Antibody Fv variants against a Saganbacteria plasmid stabilization protein

Target: MIYFFKPSFKRLFKKLQALKRDQVLEAIEALKIVLESKKSIEGLGLKLLSNNIWEIRSSLKDRIIFTFDDEIITFVLVGNHDEVKRYLKNL

Starting Fv: VH: DVQLVESGGGLVQPGGSRKLSCSASGFTFDKANMHWVRQAPEKGLEWVAYIAMMVDVQYYADTVKGRFTISRDDPKNTLFLQMTSLRSEDTAMYYCVRSDSPGRPTDFDFWGQGTTLTVSS VL: DIVMTQATSSVPVTPGESVSISCRSSKSLLDDDGYNLLYWFLQRPGQSPQLLIYRASNRYSGVPDRFSGSGSGTAFTLTISRLEAEDVGVYYCMQNFDDPRTFGAGTKLELK

In silico complex, binder last:
């Protein structure tokens, strides 16, 4: 598995409060465990949105959006439900 | 055992540059967020900079923004602080500090010994 | 920036006493998960700071049970019961709620 972070993700991550940044990093590490060891992790909320676009939760309100293609994971967005929905419409 | 060892301090003239290093061992460095914190004589502690694990994102105190750059070399377990346009008010003991690991409630849980920077004309 | 205030700069102490150190923040440190993001550190003479209490009331590993933290929101207290000579030094509070992370000015405990 190869992991990339788009500039859009880095920009949105940088706007998060410290606690929320930690939650995002924790969720990404949990995703790596799921993908690499094929073990299930509760509360991650892994969900296919369309085609190669996936979602996990970093908290009750916050989502992480990534693409998954040929063992390449690219993190694209982070934010609450409404922010993510708006960003996806503008793609 | 967890160790953080700072180096690269010393005497520098105003307007000069200096790069501080912090060598880490005893924990998984690439899974830790890291800080620089400084302490001037007769002043309290001041947070200086933060670098996230993984995502290549940094934050700076307004007092150093544009002059200081935090960076990390994960294969070498090393944290850096590149300082430019140094001022007398940058004179301090500089500490390398481990931030929380994801999933751990403890933050700022290990501090190095510090390295002293003196900016004097 | 969140201002952290330790109103008392120095407290003379005697071993065996109980002492309390206060810290106030200019903004509530209570996060969405119900944690108070207030941390306490001790800096003994000639040493770097060491973590004592995280999230207002939790003792860090290896910290004796004579140290206890309390408080919520904007007002916090570190209490040292049955103080020992090794407990002298400067005590700092820090908020871990927002960037920039900020510290109180410190409260020095020194033997009478």
């Amino acid at each position: 598995m190869i992991y990339f972070f788009k500039p859009s993700f880095k920009r949105l991550f940088k706007k998060l409060q410290a606690l929320k940044r930690d939650q995002v990093l924790e969720a990404i590490e949990a995703l790596k465990i799921v993908l690499e060891s094929k073990k299930s992790i509760e509360g991650l909320g892994l969900k296919l949105l369309s085609n190669n676009i996936w979602e996990i939760r970093s908290s009750l309100k916050d989502r992480i959006i990534f693409t998954f293609d040929d063992e390449i994971i690219t993190f694209v967005l982070v934010g609450n439900h409404d922010e993510v929905k708006r960003y996806l419409k503008n793609l | 055992d967890v160790q953080l060892v700072e180096s690269g301090g010393g005497l520098v003239q105003p307007g000069g540059s200096r790069k501080l290093s912090c060598s880490a061992s005893g924990f998984t460095f690439d899974k830790a967020n890291m800080h620089w914190v400084r302490q001037a004589p007769e002043k309290g502690l001041e947070w200086v900079a933060y670098i996230a694990m993984m995502v290549d994102v940094q934050y700076y105190a307004d007092t150093v923004k544009g002059r200081f750059t935090i960076s990390r070399d994960d294969p070498k377990n090393t944290l850096f602080l590149q300082m430019t346009s140094l001022r007398s008010e940058d004179t301090a003991m500089y500490y390398c500090v481990r931030s929380d690991s994801p999933g751990r409630p403890t933050d700022f849980d290990f501090w190095g010994q510090g390295t002293t920077l003196t900016v004097s004309s | 920036d969140i201002v952290m205030t330790q109103a008392t700069s120095s407290v003379p102490v005697t071993p065996g006493e109980s002492v309390s150190i206060s810290c106030r923040s200019s903004k509530s440190l209570l996060d969405d998960d119900g944690y108070n993001l207030l941390y306490w550190f001790l800096q003994r003479p000639g040493q770097s700071p060491q973590l004592l209490i995280y999230r207002a009331s939790n003792r860090y590993s290896g910290v004796p049970d004579r140290f206890s933290g309390s408080g919520s929101g904007t007002a916090f207290t570190l209490t040292i019961s049955r103080l020992e000579a090794e407990d002298v030094g400067v005590y700092y509070c820090m908020q871990n709620f927002d960037d920039p992370r900020t510290f109180g000015a410190g409260t020095k405990l020194e033997l009478k």

The site is mostly helical. Target residues Phe5, Phe9, Phe13, Leu25 and Ile28 offer a hydrophobic patch, accompanied by basic Lys10, Lys14 and Arg21 and acidic Asp22, Glu26 and Glu29. The stretch from Gln17 to Lys20 mixes polar and nonpolar side chains.

Binder residues carry H: (heavy) or L: (light) and are numbered sequentially along each chain; target residues have no prefix. Structures and outcomes alike are computed, with a model's interface score standing in for an experiment. Each variant is compared with the template, the best design so far, which is initially the starting Fv.

1. H:Val55→Ile / H:Pro102→Leu is predicted to be neutral. In CDR-H2, the longer H:Ile55 keeps Phe5 and Phe13 and reaches Leu25. In CDR-H3, H:Leu102 retains Glu26 but trades Leu25 for Glu29, while H:Ala52 loses Phe13. Packing seems redistributed more than enlarged, and the template stays.

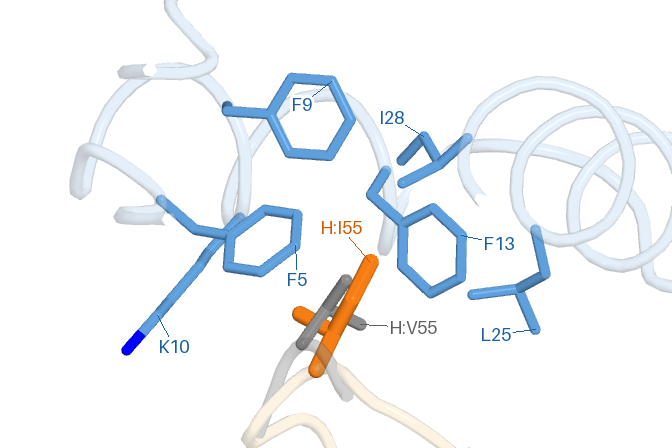
H:Val55→Ile near Phe5, Phe13 and Leu25, with the old side chain gray, the new one orange and target residues blue. Only one of the repeated predictions is pictured each time, with dashes for its possible hydrogen bonds; the text follows the consensus of the predictions, so the two can differ.

2. H:Ser101→Val / H:Pro102→Leu / H:Thr106→Asn / L:Phe97→Tyr ranks higher and becomes the template. H:Val101 packs against Asp22 and Leu25, where serine had no lasting contact, and H:Leu102 again lies against Glu26 and Glu29. L:Tyr97 gains a backbone hydrogen bond with Gln17, while H:106 stays off the target. Valine may help by covering the Leu25 surface that H:102 vacates, though no substitution is tested alone.

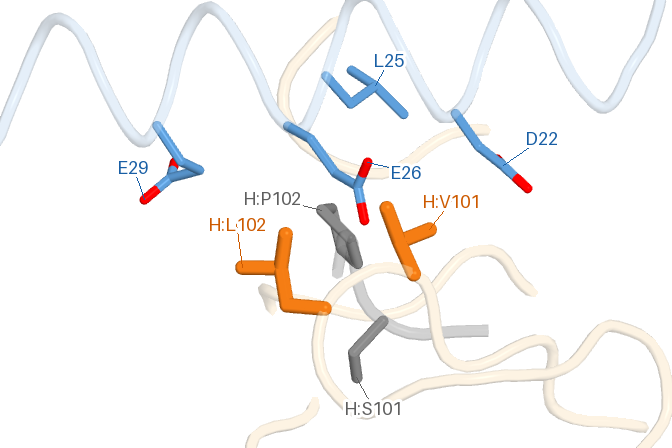
H:Pro102→Leu and H:Ser101→Val with Asp22, Leu25, Glu26 and Glu29.

3. H:Leu102→Ile / L:Asp31→Tyr / L:Asn96→Arg leaves computed binding about level. L:Tyr31 rests on Gln17 and Leu19 and hydrogen-bonds to Gln17, and L:Arg96 forms a salt bridge with Asp22. H:Ile102, however, loses Glu29 and only grazes Glu26. The light-chain gains may offset that thinner packing; none of the three is kept.

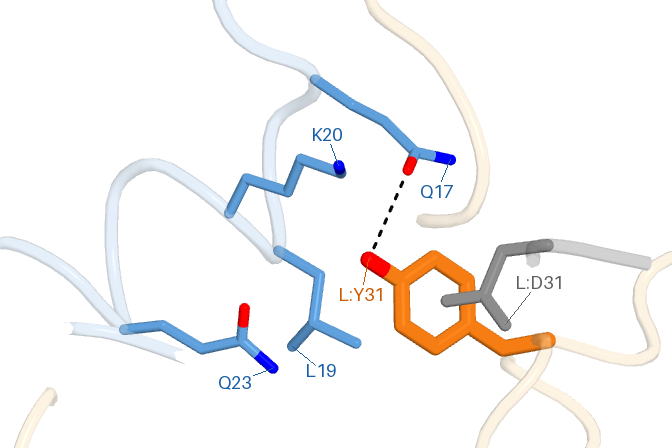
L:Asp31→Tyr beside Gln17, Leu19 and Lys20.

4. With H:Lys31→Ile / H:Leu102→Val / L:Asp98→Ser, computed binding goes down sharply, so the template stands. Isoleucine cannot replace the salt bridge from H:Lys31 to Glu29, the shorter H:Val102 falls short of Glu29, and H:Met54 loses it too. L:98 gives up only a marginal contact with Gln17. Stripping Glu29 of its partners is the likeliest cost.

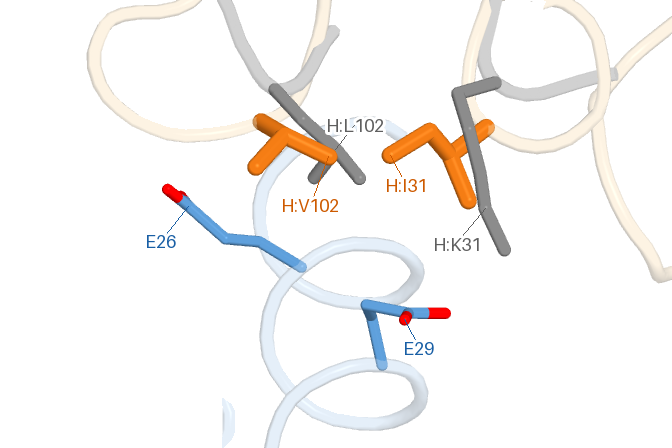
H:Leu102→Val and H:Lys31→Ile next to Glu26 and Glu29.

5. H:Val55→Leu / H:Tyr59→Gly / H:Leu102→Gly is inferior by the score and is dropped. H:Leu55 adds Phe9, but the glycines have no side chains to pack. H:59 loses its packing and hydrogen bonds with Lys14 and Arg21, and H:102 merely brushes Asp22 and Glu26. The H:Asp56 salt bridge to Lys10 also goes. These losses apparently outweigh new light-chain contacts with Gln17 and Leu19.

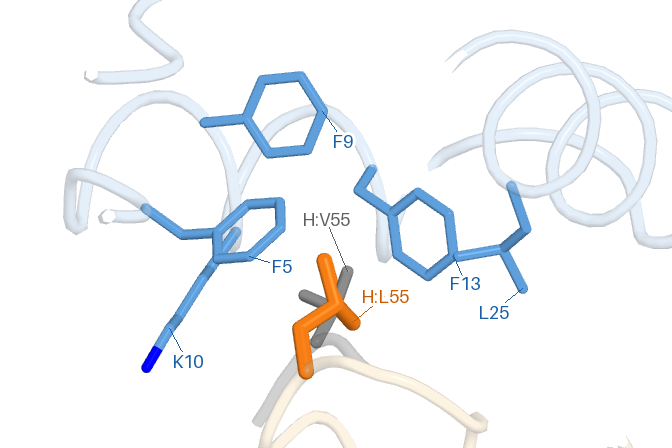
H:Val55→Leu among Phe5, Phe9 and Phe13.

6. H:Val57→Tyr / H:Tyr59→Arg / H:Asp107→Trp is strongly disfavored by the calculation and is discarded. The model cannot place this Fv reliably, so its contacts are unknown. Tyrosine may crowd the space valine fills between Lys10, Phe13 and Lys14, and arginine would bring positive charge toward Lys14 and Arg21. Removing the H:107 acid near Asp22 evidently cannot rescue the combination.

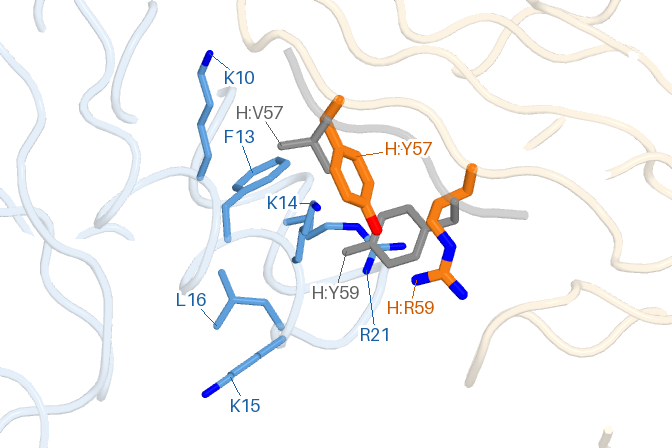
H:Val57→Tyr and H:Tyr59→Arg with Lys10, Phe13, Lys14 and Arg21.

7. H:Leu102→Glu / L:Asp33→Pro / L:Tyr97→Val ranks far lower, leaving the template in place. H:Glu102 replaces leucine's packing with a negative charge near Glu29, a plausible source of repulsion. L:Val97 loses the backbone hydrogen bond with Gln17, and packing between H:Lys31 and Glu29 and between H:Val101 and Asp22 lapses. L:Pro33 does settle against Leu19.

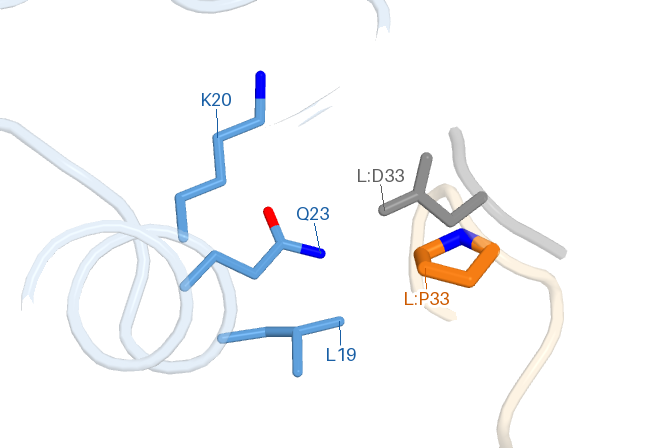
L:Asp33→Pro near Leu19, Lys20 and Gln23.

8. H:Tyr50→Leu / H:Asp56→Thr / H:Gln58→Asn / H:Tyr59→Phe makes no clear difference to the score and is not retained. H:Leu50 largely withdraws from Arg21, and H:Thr56 gives up the Lys10 salt bridge. H:Phe59 loses tyrosine's hydrogen bonds but still packs against Lys14 and Arg21, while H:Asn58 preserves the backbone hydrogen bond with Lys14. The lost polar contacts appear dispensable, perhaps because water solvates these groups well.

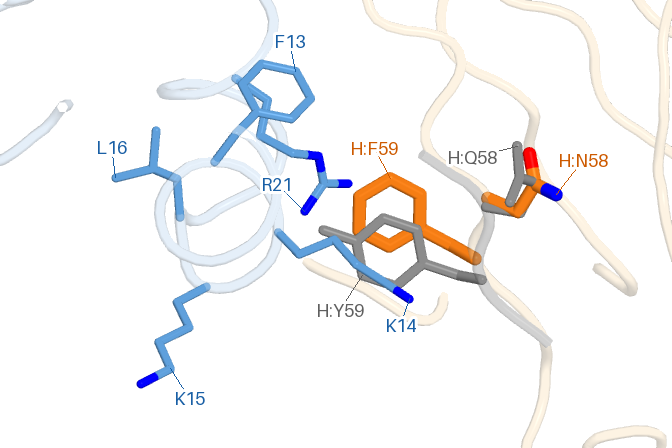
H:Tyr59→Phe and H:Gln58→Asn alongside Lys14 and Arg21.

9. H:Tyr50→Ile / L:Asp31→Tyr / L:Asp33→Thr / L:Tyr97→Arg is predicted to be neutral, and the template is unchanged. L:Tyr31 spreads over Gln17, Leu19 and Lys20, whereas H:Ile50 leaves Arg21 and L:Thr33 has no persistent contact. L:Arg97 keeps the backbone hydrogen bond with Gln17, which therefore does not require tyrosine. As in variant 3, aromatic packing at L:31 brings no net gain in this company.

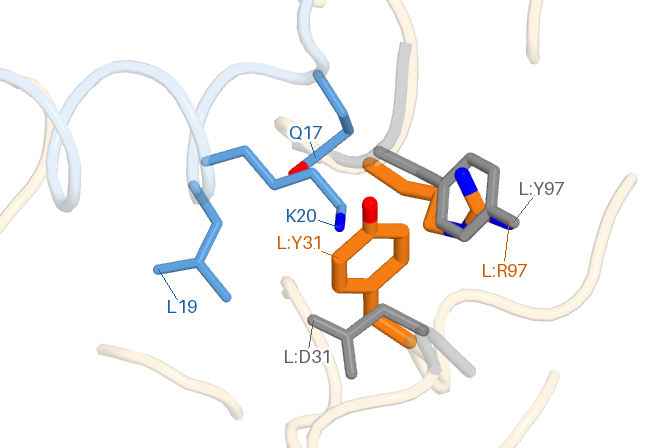
L:Asp31→Tyr and L:Tyr97→Arg with Gln17, Leu19 and Lys20.

10. For L:Asp31→Ser / L:Asp33→Gln, computed binding goes up, and this variant becomes the template. L:Gln33 hydrogen-bonds to Gln23, which aspartate only skimmed, and L:Ser31 remains marginal at Leu19. L:Leu37 now packs against Leu19, although H:Val101 loses Asp22. Glutamine's extra reach and less charge beside a hydrophobic residue could both contribute.

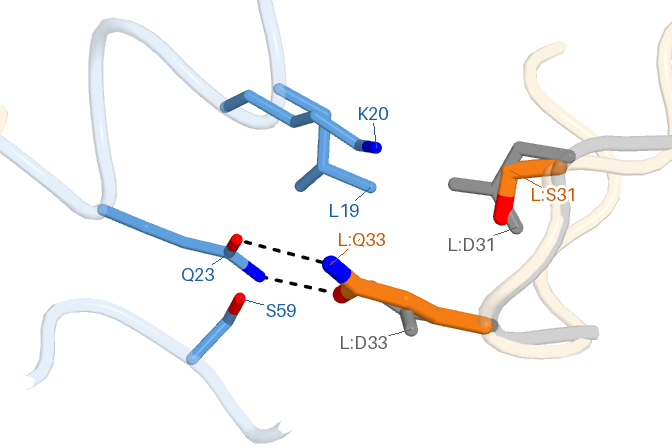
L:Asp33→Gln and L:Asp31→Ser near Leu19, Lys20 and Gln23.

11. H:Ala32→Tyr / H:Val55→Ile is predicted to be deleterious and is set aside. H:Ile55 exchanges Phe9 for Leu25, and H:Tyr32, like alanine, makes no lasting target contact. CDR-H3 gains packing, but H:Lys31 stops packing against Glu29 and H:Met54 leaves Phe5. Since H:Ile55 was tolerated in variant 1, the bulky tyrosine may be displacing neighboring loops.

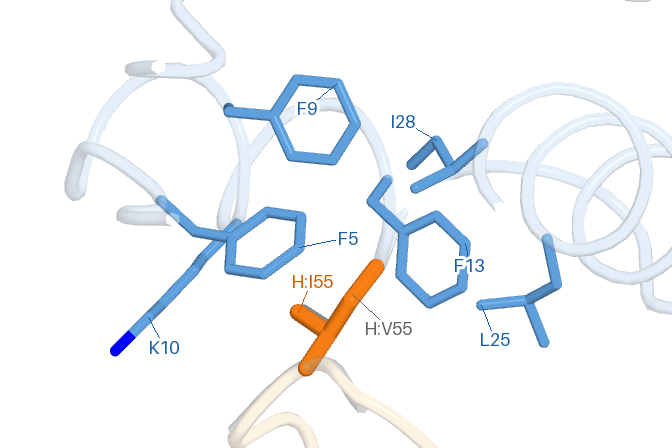
H:Val55→Ile with Phe5, Phe9, Phe13 and Leu25.

12. H:Asp107→Pro / L:Asp32→Pro / L:Arg55→Thr / L:Tyr97→Arg ranks lower and is not carried forward. H:Pro107 removes a like charge near Asp22, but L:Pro32 forfeits the Lys20 salt bridge. L:Thr55 loses a faint Leu19 contact, and L:Arg97 packs less against Gln17. The L:Gln33 hydrogen bond disappears, and H:Met53 and H:Met54 both leave Glu29. Despite some new contacts elsewhere, the prolines may constrain their loops unfavorably.

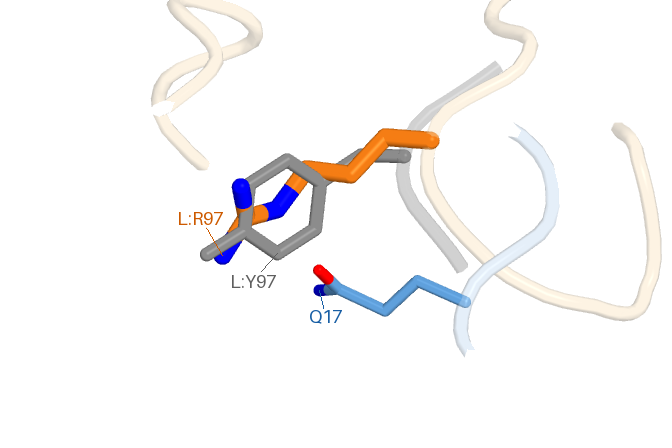
L:Tyr97→Arg beside Gln17.

13. H:Val55→Ile / H:Ser99→Thr scores on a par with the template, which is retained. H:Ile55 holds all three phenylalanines and adds Leu25, while H:Thr99 just reaches Asp22. H:Val101 and H:Leu102 also gain packing. The contacts do not explain why these additions bring no benefit.

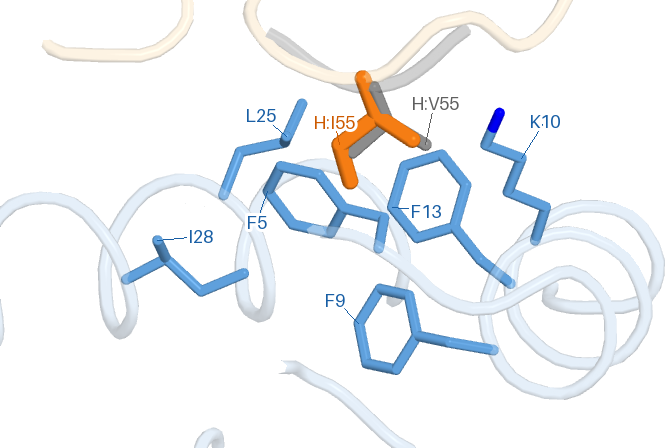
H:Val55→Ile amid Phe5, Phe9, Phe13 and Leu25.

14. H:Tyr50→Arg / H:Val57→Leu / L:Tyr97→Thr is far inferior by the score and is discarded. No dependable binding geometry emerges. H:Arg50 would put positive charge near Arg21, leucine might overfill the H:57 site, and threonine could lose tyrosine's packing against Gln17. As in variant 6, a larger H:57 coincides with a new arginine, so their effects cannot be separated.

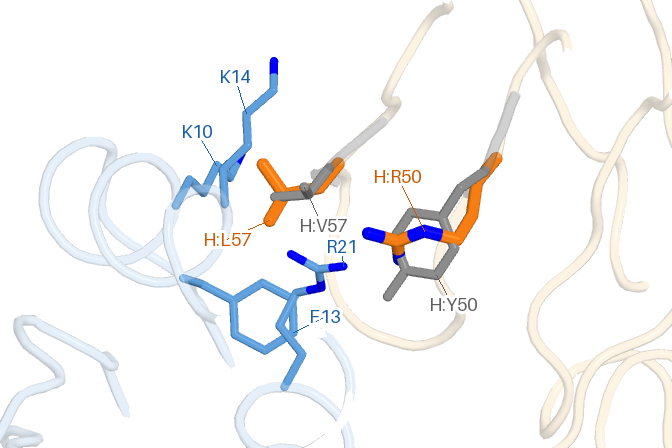
H:Val57→Leu and H:Tyr50→Arg with Lys10, Phe13, Lys14 and Arg21.

15. H:Asn33→Ser / H:Tyr59→Thr / H:Phe108→Met is favored by the calculation and becomes the template. H:Ser33 gives up a hydrogen bond to Asp22 and lightly touches Leu25. H:Thr59 keeps Lys14, the only packing partner tyrosine still had, and H:Met108 stays off the target. H:Val101 regains Asp22, H:Leu102 regains Glu26, L:Leu37 adds Gln17, and H:Asp107 no longer sits close to Asp22. The benefit may thus be indirect, with smaller side chains letting the loops seat better.

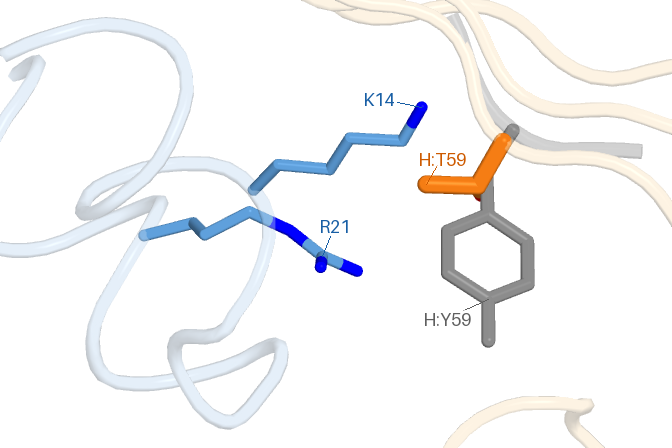
H:Tyr59→Thr next to Lys14 and Arg21.

The best design is variant 15, which includes the substitutions of variants 2 and 10 and ranks far above the starting Fv, with a confidently predicted interface.

Final Fv: VH: DVQLVESGGGLVQPGGSRKLSCSASGFTFDKASMHWVRQAPEKGLEWVAYIAMMVDVQTYADTVKGRFTISRDDPKNTLFLQMTSLRSEDTAMYYCVRSDVLGRPNDMDFWGQGTTLTVSS VL: DIVMTQATSSVPVTPGESVSISCRSSKSLLSDQGYNLLYWFLQRPGQSPQLLIYRASNRYSGVPDRFSGSGSGTAFTLTISRLEAEDVGVYYCMQNYDDPRTFGAGTKLELK

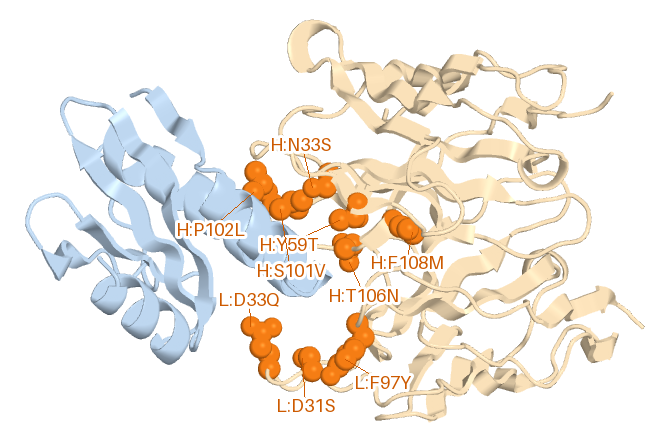
The final complex, with the target pale blue, the binder pale orange and side chains that differ from the start as orange spheres.

Against this target, the predictions favor a hydrophobic CDR-H2. H:Met53 and H:Met54 cover Leu25, with H:Met54 also reaching Phe5 and Ile28. H:Val55 meets the three phenylalanines, and H:Val57 fits against Lys10, Phe13 and Lys14. Isoleucine at H:55 shows no advantage, and H:59 can be as small as threonine while still packing against Lys14.

Along the acidic face, the favored arrangement is nonpolar H:Val101 against Asp22 and Leu25, H:Leu102 long enough to span Glu26 and Glu29, and positive H:Lys31 paired with Glu29. On the light chain, it is acidic L:Asp32 and L:Asp99 opposite Lys20 and Arg21, small neutral L:Ser31, the L:Gln33 amide at Gln23, and L:Tyr97 with its backbone hydrogen bond to Gln17.

The predictions argue against a short or acidic H:102, loss of the Glu29 or Lys20 salt bridge, bulk at H:32 or H:57, and new arginines facing Arg21. Each warning rests on variants with several substitutions, so blame at any one position remains an inference.